# Nanobody swaps against a Planctomycetota glutaredoxin family protein

Target sequence: MNKVTFFTKDCCPLCESAWFVVERLRGRLPFDVEKIDITDPGNRRWYAMYCNDIPVIHLNGREVFRHRVSERRLRELIESAEGGA

Starting nanobody, numbered sequentially along the chain: QVQLVESGGGLVQPGGSLRLSCAASGFTVSTYALAWFRQAPGKEREGVSWLAIIGGIPTYVDSVKDRFTISRHNANNTVYLQMNMLKPEDTAIYYCAANDDYGIFFGEDDFDYWGQGTQVTVSS

This is the structural model for those sequences.
């Protein structure tokens, strides 16, 4: 099962727009989703790495988008990983 | 057949204003993501402003923030870029672009449809 990790924080309008893309795709393709708030105390490593770049999206542990997202490109990446898994 | 036609470019003095128009045909502007790009002489084409499908949230590159406003007018199927407080560094060919993708901050290669460009020159 593919896993999408979505790095975000509260009060981030761009993150909300990008999250909509992930939710749309989840309604059409099988994959797991993990949402990580980089401002949570246990996530200092992620905050240091991504605080100026959210939203950030990983697919199966690899970064595929940073501060941008395309539904078409994310769908293609997930579908290609399904063929490889 | 999808077409985008820009207009409204011209010569203005520093501090002046222009409104660019992008008339769309072959699709409804409310169902597409829209953007303005610009290319200054000797420079790479850069994104200026984006209007997402979802929420209609406008975004801007920092250098034009609070001076430029992107808007969509569904009744006439047109996208506008209101440019205020123009500076010489805003001199460029401005292009309208569209794709049918849900997303944000699309790069140049994410857009399927482009207008021909309209020249904006800011000079005293």
């Amino acid at each position: 099962m593919n896993k999408v990790t979505f790095f975000t924080k509260d009060c981030c309008p761009l993150c909300e727009s990008a999250w909509f893309v992930v939710e749309r795709l989840r309604g059409r393709l099988p994959f797991d989703v993990e949402k990580i708030d980089i401002t949570d105390p246990g996530n200092r490593r992620w905050y240091a790495m991504y605080c100026n770049d959210i939203p950030v999206i990983h697919l199966n542990g690899r970064e595929v988008f940073r501060h941008r997202v395309s539904e078409r490109r994310l769908r293609e990446l997930i579908e290609s990983a399904e063929g490889g898994a | 057949q999808v077409q985008l036609v820009e207009s409204g470019g011209g010569l203005v003095q520093p501090g002046g204003s222009l409104r660019l128009s992008c008339a769309a045909s072959g699709f409804t502007v409310s169902t597409y993501a829209l953007a303005w790009f610009r290319q200054a002489p000797g420079k790479e084409r850069e994104g200026v402003s984006w209007l997402a499908i979802i929420g209609g949230i406008p975004t801007y590159v920092d250098s034009v923030k609070d001076r430029f406003t992107i808007s969509r007018h569904n009744a006439n199927n047109t996208v506008y870029l209101q440019m205020n407080m123009l500076k010489p560094e805003d001199t460029a060919i401005y292009y309208c672009a569209a794709n049918d993708d849900y997303g944000i901050f699309f790069g140049e290669d994410d857009f399927d449809y482009w207008g021909q460009g309209t020249q904006v020159t800011v000079s005293s």

All structures and binding outcomes here were computed, and none was tested by experiment.

## I to K at position 57, D to W at position 100

This mutant was predicted to impair binding severely relative to the starting design, the first baseline. Binder I57 in CDR2 had only grazed target S17, as D100 in CDR3 had target R72. The mutant could not be placed reliably, and such faint contacts did not explain the loss.

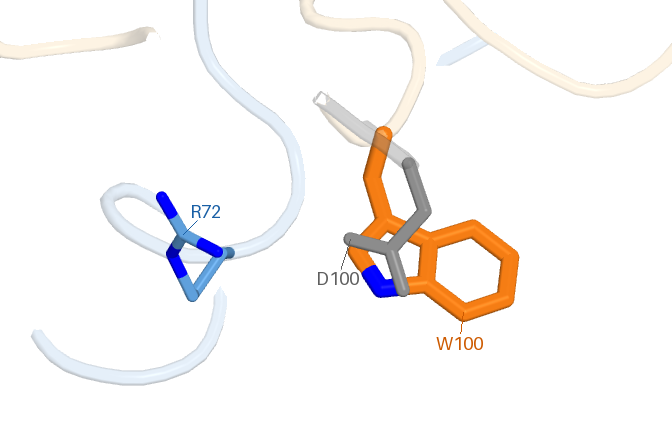
D to W at position 100, overlaid on the earlier pose near target R72, with the old side chain gray, the new one orange and the target blue. Only one of the repeated predictions is pictured each time, with dashes for its possible hydrogen bonds; only those that persist from model to model count as bonds in the text.

## D to S at position 101, F to Y at position 105

Together, these swaps greatly impaired predicted binding. Binder D101 had hydrogen-bonded to target S70 and the backbone of E71 and R72, while F105 lay against target R68. Shorter, uncharged serine may have failed to sustain that network, although the added tyrosine hydroxyl could also have contributed.

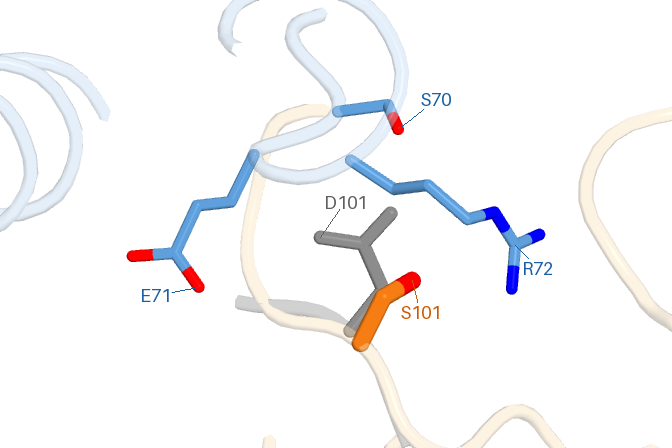
D to S at position 101, overlaid on the earlier pose beside target S70, E71 and R72.

## I to S at position 104, F to W at position 106

Modelled binding was sharply impaired. Binder I104 had nestled against target L14, P55 and R68, and F106 against target S70. Serine probably gave up nonpolar contact, while tryptophan required extra room.

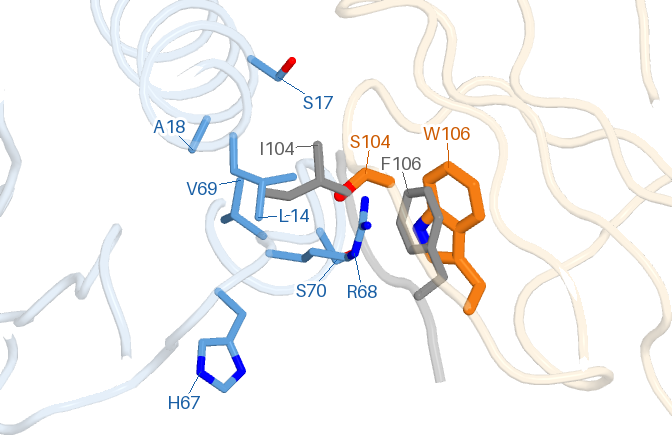
Serine at 104 and tryptophan at 106 near target L14, R68 and S70.

## I to Y at position 104, E to A at position 108

The pair was predicted to impair binding, and no dependable pose emerged. Binder E108 had lacked a stable target contact. One possible cost was bringing the polar tyrosine hydroxyl toward nonpolar target L14 and P55.

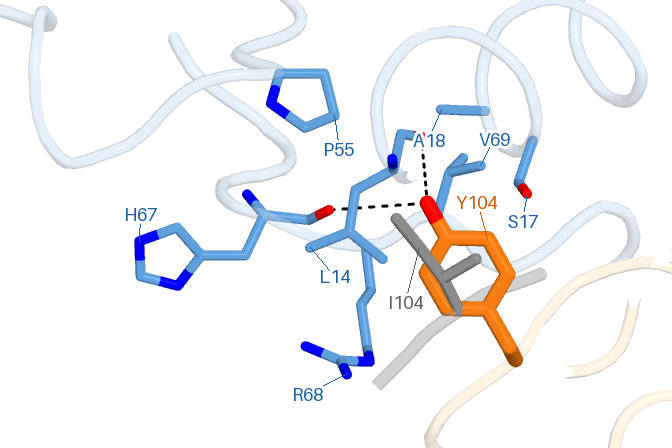
I to Y at position 104 among target L14, A18, P55 and V69.

## G to S at position 103, G to M at position 107

Replacing both glycines strongly impaired computed binding. Binder G103 had brushed target V21 and V69, and G107 had brushed target R68. Added side chains could have crowded the interface or reshaped CDR3.

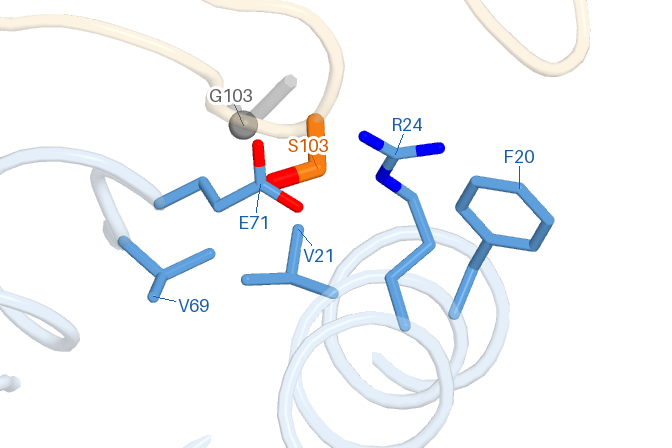
G to S at position 103, overlaid on the earlier pose near target F20, V21 and V69.

## G to A at position 103

This single swap was predicted to impair binding severely. Since one methyl group sufficed, the binder loop probably needed either a very close approach to target V21 and V69 or a backbone conformation that favors glycine.

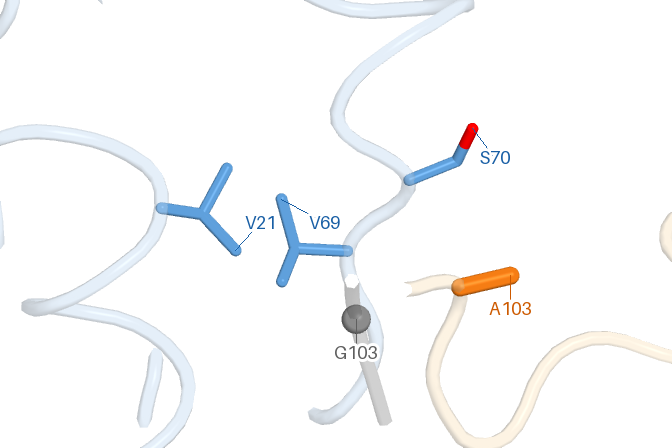
G to A at position 103, overlaid on the earlier pose beside target V21, V69 and S70.

## I to V at position 54, I to L at position 104

These conservative swaps impaired predicted binding. Valine shortened the binder side chain resting on target F20, and leucine moved the branch point of the one facing target L14 and P55. Both stayed nonpolar, suggesting that size and shape also mattered.

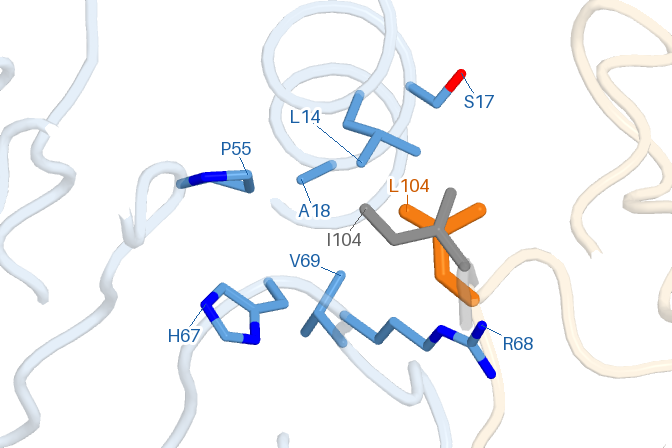
I to L at position 104 among target L14, P55 and R68.

## N to V at position 99, I to F at position 104

This mutant was predicted to improve binding greatly and became the baseline. Binder F104 kept isoleucine's contacts with target L14, P55 and R68 and its backbone hydrogen bond to V69, while adding packing against S17, A18 and V69. Binder V99 just reached target R72, whereas N99 had had no consistent partner. The phenyl ring plausibly filled its site more fully, although neither swap was tested alone.

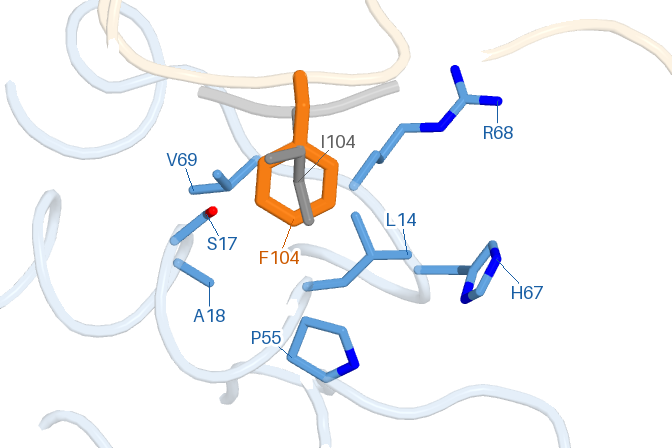
I to F at position 104 among target L14, S17, A18, P55 and V69.

## D to F at position 100, F to S at position 105

Against the new baseline, modelled binding was heavily impaired. Binder D100 had held no lasting contact there, but F105 had covered target H67 and R68. Serine may have surrendered that surface, while phenylalanine at 100 may have disturbed the loop.

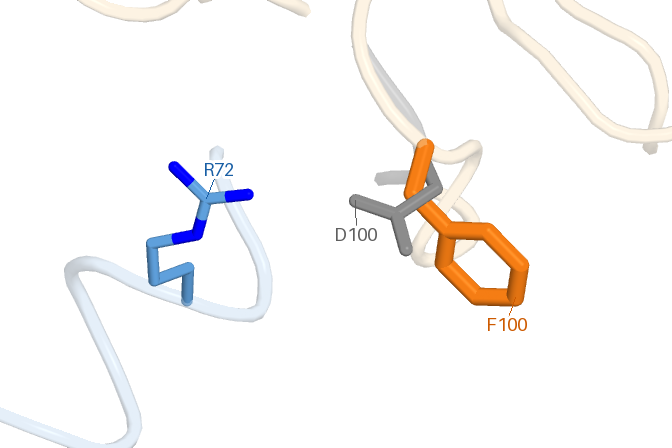
D to F at position 100, overlaid on the earlier pose near target R72.

## G to P at position 107

Proline was predicted to improve binding and was carried forward. Its ring packed against target R68, which the binder's glycine had only skimmed. Unlike the flexible methionine tried earlier, it may also have steadied the loop.

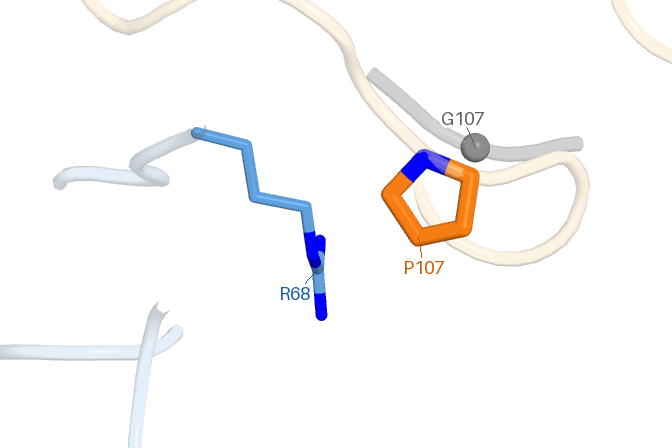
G to P at position 107 beside target R68.

## F to S at positions 104 and 106

The two serines drastically impaired predicted binding. They removed the binder rings that had met the target's L14 and P55 patch and its S70, probably leaving too little surface to bury.

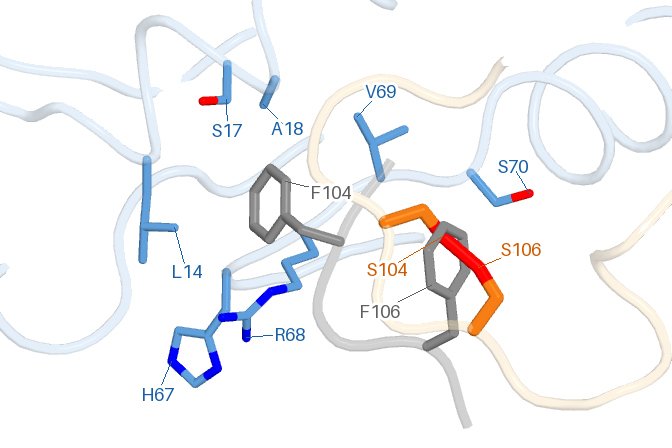
F to S at positions 104 and 106 near target L14, V69 and S70.

## G to L at position 103, D to T at position 110

Computed binding was greatly impaired. Leucine added bulk near target V21 and V69, where even alanine had fared poorly. Threonine also removed the charge behind binder D110's salt bridge to target R73, a possible second cost.

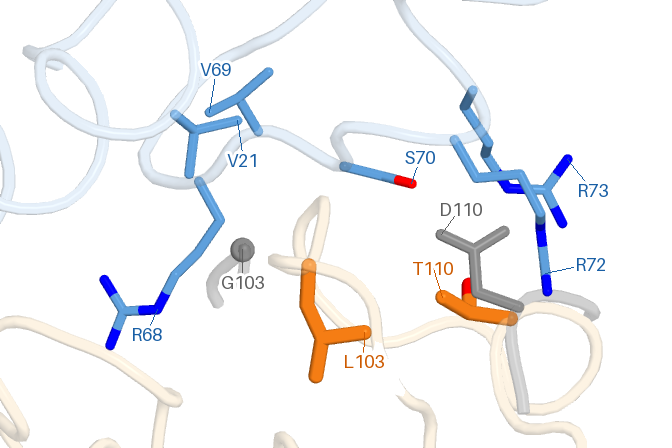
Leucine at 103 and threonine at 110 with target V21, V69 and R73.

## G to P at position 103, F to Y at position 104

This combination was predicted to impair binding sharply. Proline may have distorted the binder backbone next to its hydrogen bond with target V69, and tyrosine again brought a hydroxyl to a largely nonpolar site.

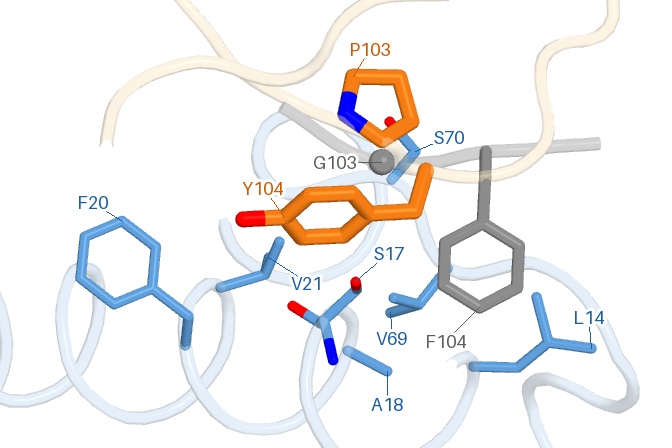
Proline at 103 and tyrosine at 104 near target L14, A18, V21 and V69.

## I to L at position 54, F to H at position 104

The swaps severely impaired modelled binding. Histidine, smaller and more polar than binder F104, likely suited target L14, A18 and P55 less well. Any effect of leucine beside target F20 could not be separated.

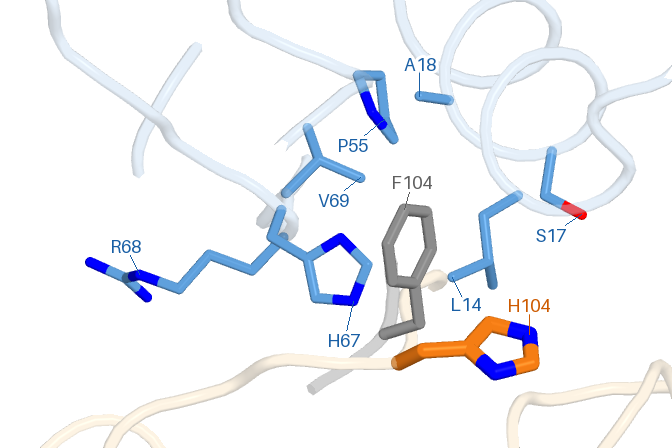
F to H at position 104, overlaid on the earlier pose among target L14, A18 and P55.

## Y to F at position 102, F to N at position 106

Predicted binding was strongly impaired. Binder Y102 had leaned on target F20 and R24, and F106 on target S70. Without a trustworthy pose, either the missing hydroxyl or the missing ring could have been responsible.

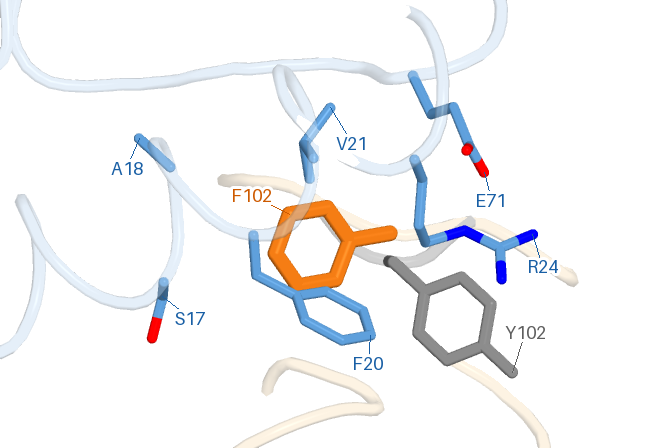
Y to F at position 102, overlaid on the earlier pose near target F20, R24 and E71.

## I to Y at position 54, F to H at position 105

This mutant was predicted to improve binding, and both swaps were kept. Binder Y54 retained the contact with target F20 and also reached S17. Binder H105 stayed against target R68 and traded packing on H67 for a hydrogen bond to its backbone. Either gain could have helped.

Nearby, binder Y102 gained packing and a backbone hydrogen bond with target E71, while binder D101 shifted its packing from target S70 and E71 to R72.

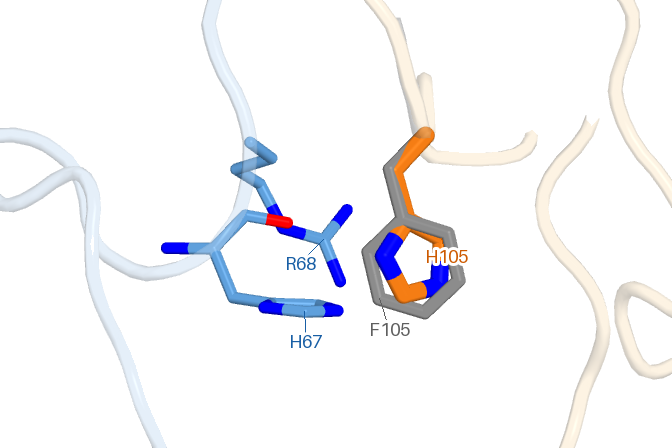
F to H at position 105 beside target H67 and R68.

## The resulting design and the target's preferences

The best design carried Y54, V99, F104, H105 and P107, which together greatly improved predicted binding over the start.

Final sequence: QVQLVESGGGLVQPGGSLRLSCAASGFTVSTYALAWFRQAPGKEREGVSWLAIYGGIPTYVDSVKDRFTISRHNANNTVYLQMNMLKPEDTAIYYCAAVDDYGFHFPEDDFDYWGQGTQVTVSS

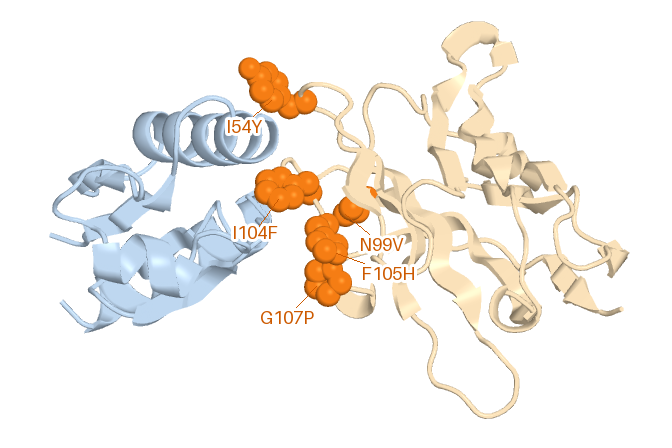
The whole final complex, with the target pale blue, the binder pale orange and the changed side chains as orange spheres.

The predictions favored an interface carried by CDR3, with phenylalanine at 104 against target L14, A18, P55 and V69, and glycine just before it. Histidine at 105 and proline at 107 suited the surface around target R68. Binder Y54 and Y102 supplied aromatic contact with target F20, as F106 did with target S70. Acidic binder residues served the polar stretch: D101 hydrogen-bonded to target S70 and the following backbone, D100 and D112 paired with target R72, and D110 paired with target R73.

The clearest change to avoid was any side chain at binder position 103. The predictions also disfavored mutants with small or polar residues at 104, bulky aromatics at 100, or replacements of D101, Y102, F106 or D110, although that evidence came entirely from paired swaps.